# Fitting a minibinder to a helical face of FliG

An exposed protein surface that mixes oily and polar side chains poses a chemical problem: a binder must shield the hydrophobic groups from water while leaving charges and amides with partners. Our target is a FliG C-terminal domain-containing protein from a Halobacteriovoraceae bacterium, a relative of the flagellar motor switch proteins. The binder is an 86-residue minibinder that meets the target's helices with its strands and loops.

Target sequence: MSNESNQNNIFINGRQQIIEMLQYMEEGEKQKLLNNIKLRNASMAKELSEQSFSFKNLFSLSRKSLERIFSKVNPAIIGLALYPLDPKLQRKALMSLDRGLAEEAFHIMKQNLSHKKQETQRAQEKIVQIAIQLSKQNHVSL

Starting binder: MPDEDAELLLILVLTSDDGKHVVIRVYKDPKTGEIVIPPPESDADSASEVILSPDLELVDVVDIITSNGRPRTVSLYVPRRERRRR

The two are predicted to dock like this:
Amino acid sequence: MSNESNQNNIFINGRQQIIEMLQYMEEGEKQKLLNNIKLRNASMAKELSEQSFSFKNLFSLSRKSLERIFSKVNPAIIGLALYPLDPKLQRKALMSLDRGLAEEAFHIMKQNLSHKKQETQRAQEKIVQIAIQLSKQNHVSL
Amino acid sequence: MPDEDAELLLILVLTSDDGKHVVIRVYKDPKTGEIVIPPPESDADSASEVILSPDLELVDVVDIITSNGRPRTVSLYVPRRERRRR
């Protein structure tokens, strides 16, 4: 039995293949495709956007959406999630916060977190889950 | 395959740089309103049926680059509107 057979069988469901495709698309291309799907069925476009949403996608959202998402997240979790990112993205995220909350997140982010990769990943996943929940509540558009 | 009563919403045709096609058909279940997406079709006849169909309209083409760096084209087809019924 081959490991390649197991991975190829992941795509026996057409929905899963679309989701996997969206997850690996460049962000501009993903948004173009989702917008065209939205013209035909807005509910489906929303579901696909939510099911394919990852932490990297946060930084392509509108400023208002990013601010809304981060306003619902504990600054310590934000600091953990930002730690592994390049400085440009770290600054973009921190500039979306109120000053006091940004300082708190920055303090966490600048600690030595090299030994806490799972915690930074979980923080990123938590922020993604919050973004998806806000989308389900129609408070943001992903 | 979805029921014969299922409403076809759209079709995606994924074209690889070697010319191979994958066809993904997206339906709405008339009983539940849920979106049904059957397994992808990779045979040449499926792609030809979509591309040459007079009942389908090509409404968008998106060029993408997959995670392994290879180019693909995504073509979005939708059923033609029935203008005469209005």

Every structure and binding outcome here is computed, not measured. Each mutant is compared with the parent sequence, meaning the best design so far.

## 1. V22M

Predicted affinity is higher with V22M, which enters the parent sequence. Val22, on the binder's second strand, only grazes target Gln17, whereas the longer, flexible methionine rests against it. Elsewhere, binder Val62 gains target Met25 and binder Pro39 loses target Ile12. The extra reach probably explains the gain.

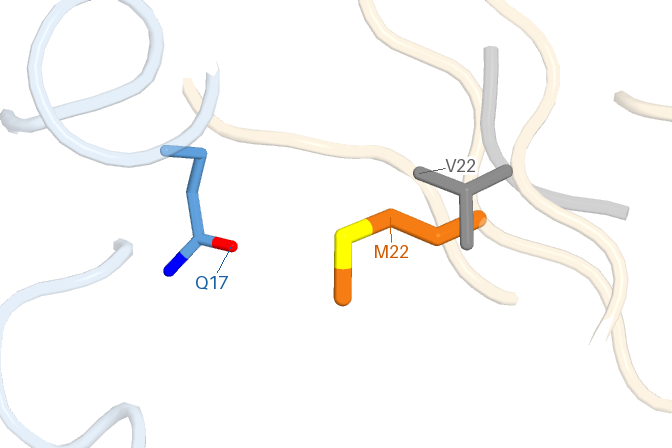
V22M beside target Gln17, with the old side chain gray, the new one orange and target residues blue. These views use one predicted model apiece and draw its polar contacts as dashes; the text counts only contacts that most of the models share.

## 2. L10F/I64Y

L10F/I64Y gives a much higher predicted affinity, and both changes are kept. On the first strand, Leu10 touches target Ile37, and phenylalanine adds Met44. On the fourth, Ile64 touches target Met25, and tyrosine adds Met21 and Tyr24. Aromatic rings pack well against methionine, so both plausibly bury more hydrophobic surface, though their shares cannot be separated.

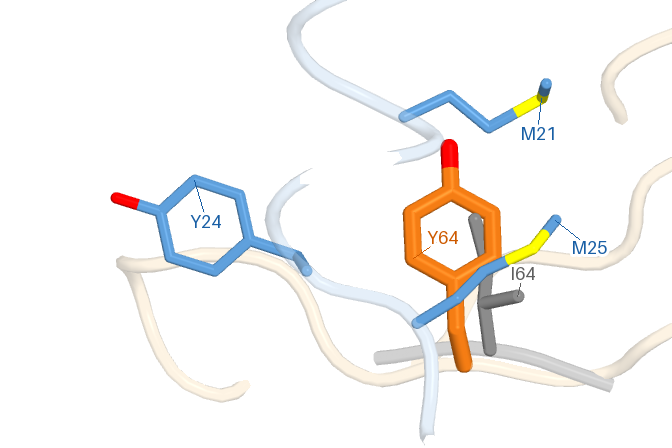
I64Y with target Met21, Tyr24 and Met25.

## 3. V62A/L76M

For V62A/L76M, predicted affinity is higher, and this mutant becomes the parent sequence. Shrinking Val62 on the fourth strand gives up target Met25 but keeps Glu29. On the fifth, Met76 retains leucine's contacts with target Leu33 and Asn36 and adds Ile37.

Binder Leu9 also gains a backbone hydrogen bond to target Arg40, binder Phe10 reaches that arginine, and binder Asp60 hydrogen-bonds to the backbone of target Leu33. Together the changes may seat the strands more snugly.

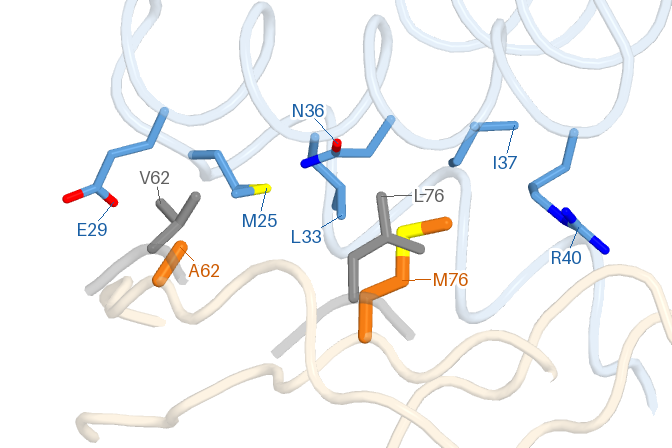
V62A/L76M with target Met25, Glu29, Leu33, Asn36, Ile37 and Arg40.

## 4. S16A/D63S

S16A/D63S leaves predicted affinity about the same, so the parent sequence stays. Binder position 16 has no lasting target contact as serine or alanine. Ser63, unlike the aspartate, forms a backbone hydrogen bond with target Glu29, but an added bond may merely replace one made with water.

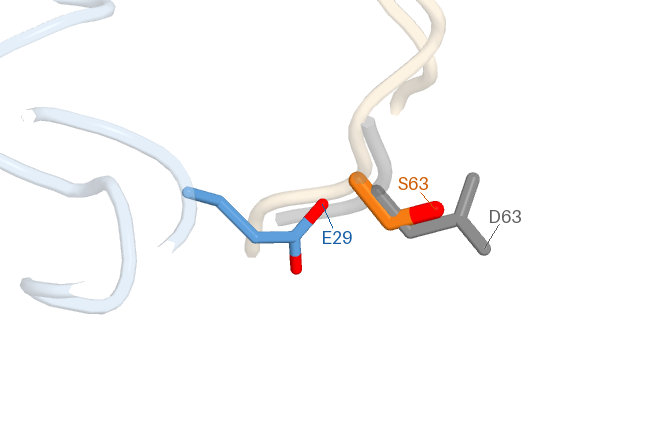
D63S beside target Glu29.

## 5. F10M

With F10M, predicted affinity is essentially unchanged, and phenylalanine is retained. Methionine covers the same target residues: Ile37, Arg40 and Met44. This position apparently does not require a ring.

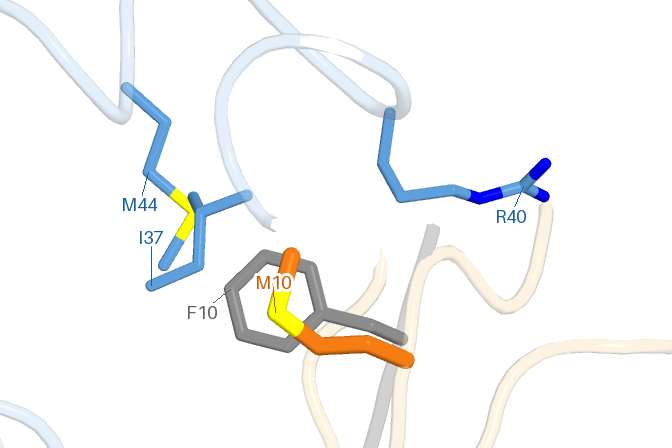
F10M with target Ile37, Arg40 and Met44.

## 6. K20E/P39R

K20E/P39R makes little difference to predicted affinity and is set aside. Binder position 20 stays clear of the target with either charge, and loop position 39 only brushes target Ile12 as proline or arginine. Both probably face mostly solvent.

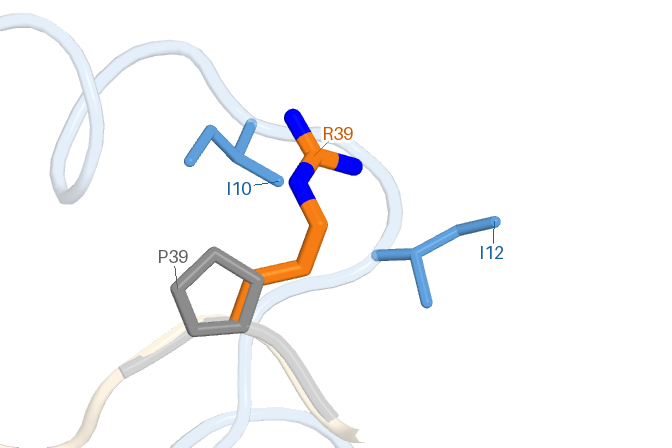
P39R near target Ile10 and Ile12, with the old binder overlaid on the new pose.

## 7. P40K/V74L

Predicted affinity is lower for P40K/V74L, which is dropped. Binder loop residue Pro40 lies against target Gly14, while lysine meets Gln17 instead. On the fifth strand, Leu74 adds target Leu33 to valine's contact with Met21. However, binder Met22 loses Gln17, and binder Asp60 loses its packing and hydrogen bond with Leu33. The larger side chains may displace their neighbours, and either could be responsible.

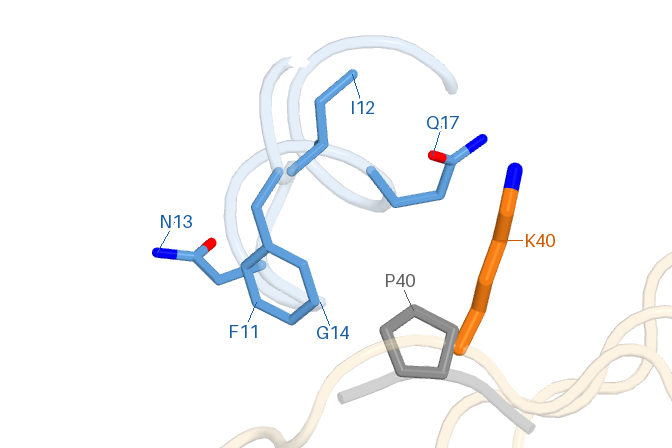
P40K with target Phe11, Ile12, Asn13, Gly14 and Gln17.

## 8. L9F

L9F lowers predicted affinity, so leucine stays. Leu9, on the first strand, touches target Asn41 and makes the backbone hydrogen bond to Arg40. Phenylalanine lies against both residues but loses that bond, and binder Phe10 loses Arg40 too. The ring seems to nudge the strand out of position.

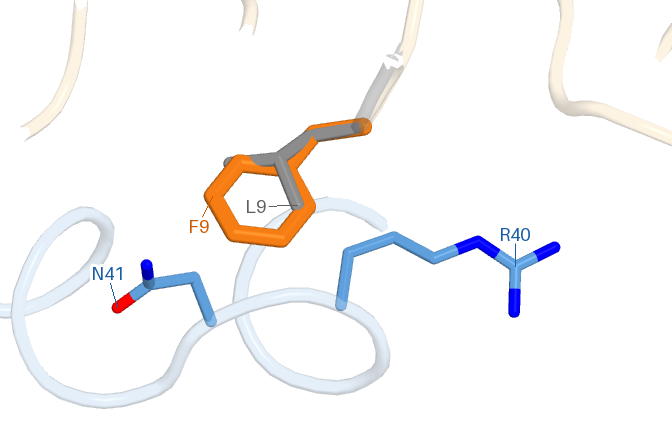
L9F with target Arg40 and Asn41.

## 9. L9N/I37K

The L9N/I37K mutant has lower predicted affinity and is not kept. Asn9 preserves the backbone hydrogen bond, but its packing moves from target Asn41 to Arg40. Binder loop residue Ile37 rests on target Gly14 and Arg15, whereas lysine finds no stable partner. The binder shifts, and its Pro40 leaves Gly14. Lysine may be repelled by Arg15, though the asparagine could also contribute.

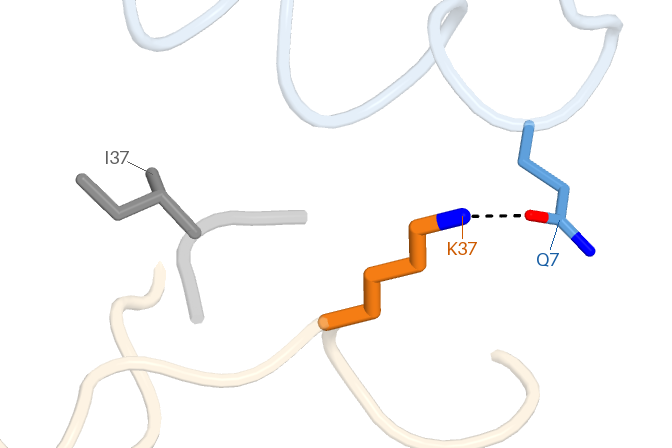
I37K and target Gln7, with the old binder overlaid on the new pose.

## 10. F10Y/D63A

Predicted affinity holds roughly steady with F10Y/D63A, and neither change is adopted. Tyr10 keeps phenylalanine's contacts with target Ile37, Arg40 and Met44, suggesting there is room for a hydroxyl. Binder position 63 has no persistent contact before or after.

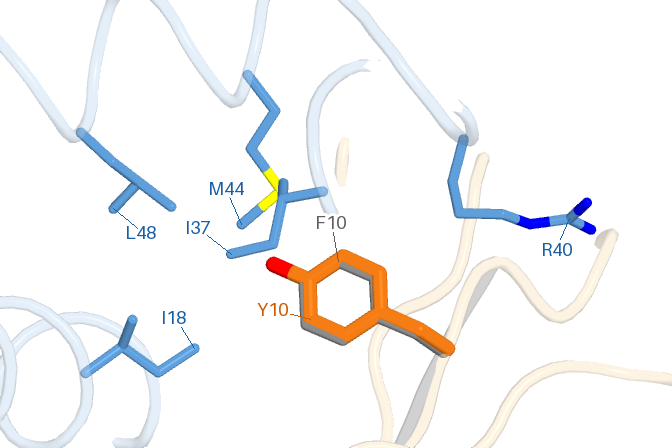
F10Y with target Ile18, Ile37, Arg40, Met44 and Leu48.

## 11. L12F/S42D

L12F/S42D is about level with the parent sequence in predicted affinity and does not replace it. On the first strand, Leu12 touches target Ile18, and phenylalanine adds Met21, Leu33 and Ile37. Binder loop position 42 stays off the target. Binder Asp60 loses its hydrogen bond to Leu33, which may offset the wider packing.

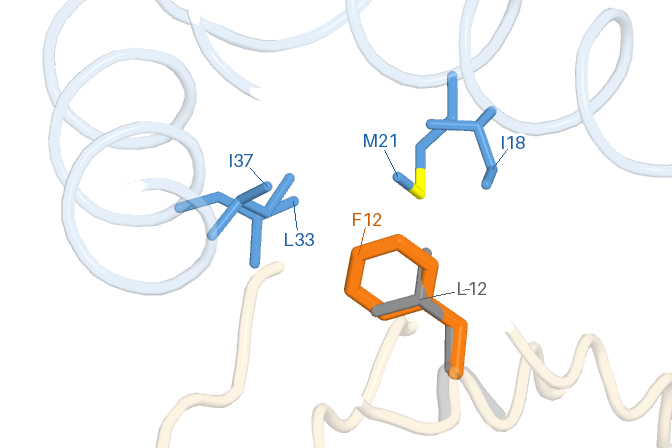
L12F with target Ile18, Met21, Leu33 and Ile37.

## 12. F10N/S16L

With F10N/S16L, predicted affinity is much lower, and the mutant is discarded. Where Phe10 covers target Ile37, Arg40 and Met44, the short, polar asparagine only skims Ile37. Binder Leu9 loses its backbone hydrogen bond, although binder Arg72 gains a hydrogen bond to target Gln17. Since position 16 still makes no lasting contact, lost hydrophobic cover at position 10 is the likelier cause.

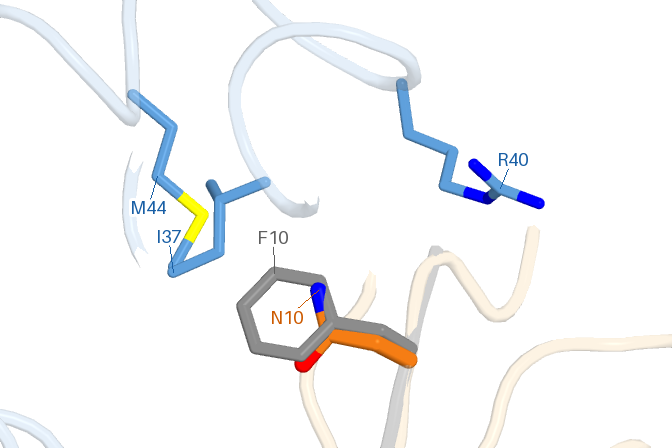
F10N with target Ile37, Arg40 and Met44.

## 13. D63P/S67A

D63P/S67A hardly moves predicted affinity, so the parent sequence stands. Pro63 just brushes target Glu29, where aspartate has no steady contact. In the binder's loop, Ala67 rests on target Tyr24 as serine does, so the serine hydroxyl appears dispensable.

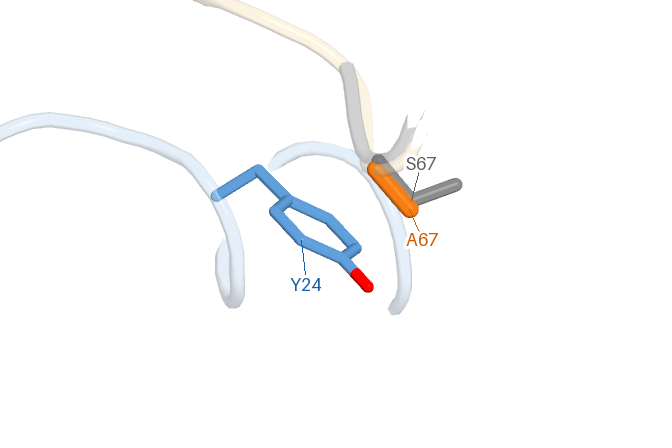
S67A beside target Tyr24.

## 14. V74Y

V74Y has lower predicted affinity, and valine remains. Tyrosine extends the contact from target Met21 to Met25 and Leu33. Yet binder Asp60 loses its hold on Leu33, as it does in the Leu74 mutant, and binder Leu9 loses its backbone hydrogen bond. Bulk here probably props the strands away from the target.

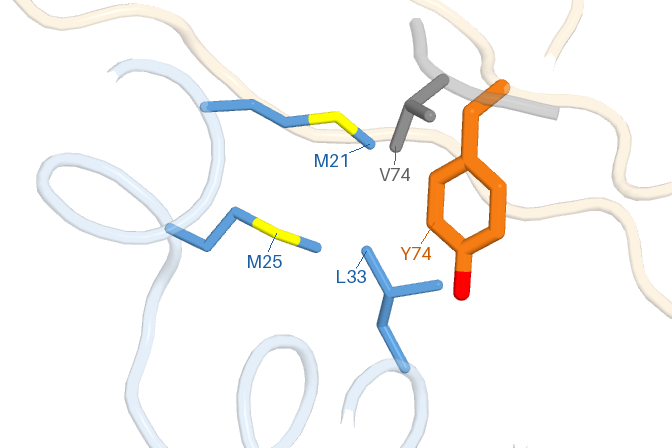
V74Y with target Met21, Met25 and Leu33.

## 15. L9P/P40N

Predicted affinity is lower with L9P/P40N, and neither change is carried forward. Pro9 touches target Arg40 but loses leucine's backbone hydrogen bond and its contact with Asn41. Binder Phe10 also loses Arg40. Binder Asn40 only grazes target Asn13 and Gly14, giving up proline's packing on the glycine. Proline suits strands poorly, but either change could explain the decline.

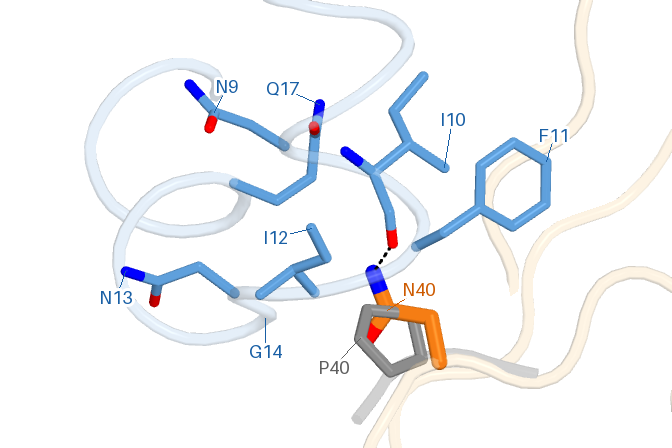
P40N with target Asn9, Ile10, Phe11, Ile12, Asn13, Gly14 and Gln17.

## 16. L14A

L14A leaves predicted affinity much as it is and is not adopted. Leu14, on the first strand, is at the fringe of target Gln17 and Met21, and alanine still skims Met21. There seems to be little packing to lose.

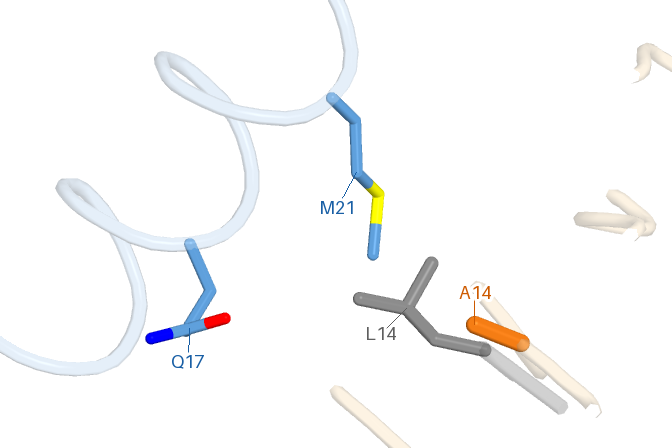
L14A with target Gln17 and Met21.

## What this target wants

The best design combines L10F/V22M/V62A/I64Y/L76M. Its predicted affinity is much higher than the starting binder's, and its interface is modelled with confidence.

Final binder: MPDEDAELLFILVLTSDDGKHMVIRVYKDPKTGEIVIPPPESDADSASEVILSPDLELVDVADYITSNGRPRTVSMYVPRRERRRR

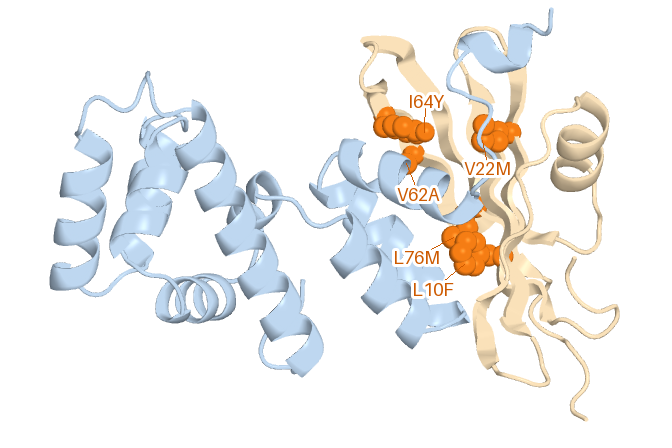
The final complex, with the target pale blue, the binder pale orange and side chains that differ from the start as orange spheres.

The predictions favor a large, mostly hydrophobic side chain at binder position 10, over target Ile37, Arg40 and Met44. Phenylalanine, methionine and tyrosine serve about equally. They also favor methionine at position 22 against target Gln17. Binder Tyr64 over target Met21, Tyr24 and Met25 is supported only as part of a pair, as are binder Ala62 beside target Glu29 and binder Met76 along target Leu33, Asn36 and Ile37.

Around this packing, the models favor keeping binder Leu9 with its backbone hydrogen bond to target Arg40, a compact Val74, and, less certainly, Ile37 and Pro40 against target Gly14. Binder Asp60, never itself changed, supplies a salt bridge to target Lys32 and hydrogen bonds to Asn36 and the Leu33 backbone. Binder positions 14, 20, 39, 63 and 67 appear tolerant of the changes tried.

The predictions argue against a short polar residue at position 10, a ring at position 9 and extra bulk at position 74. On this surface, added packing seems most useful when the neighbouring contacts survive it.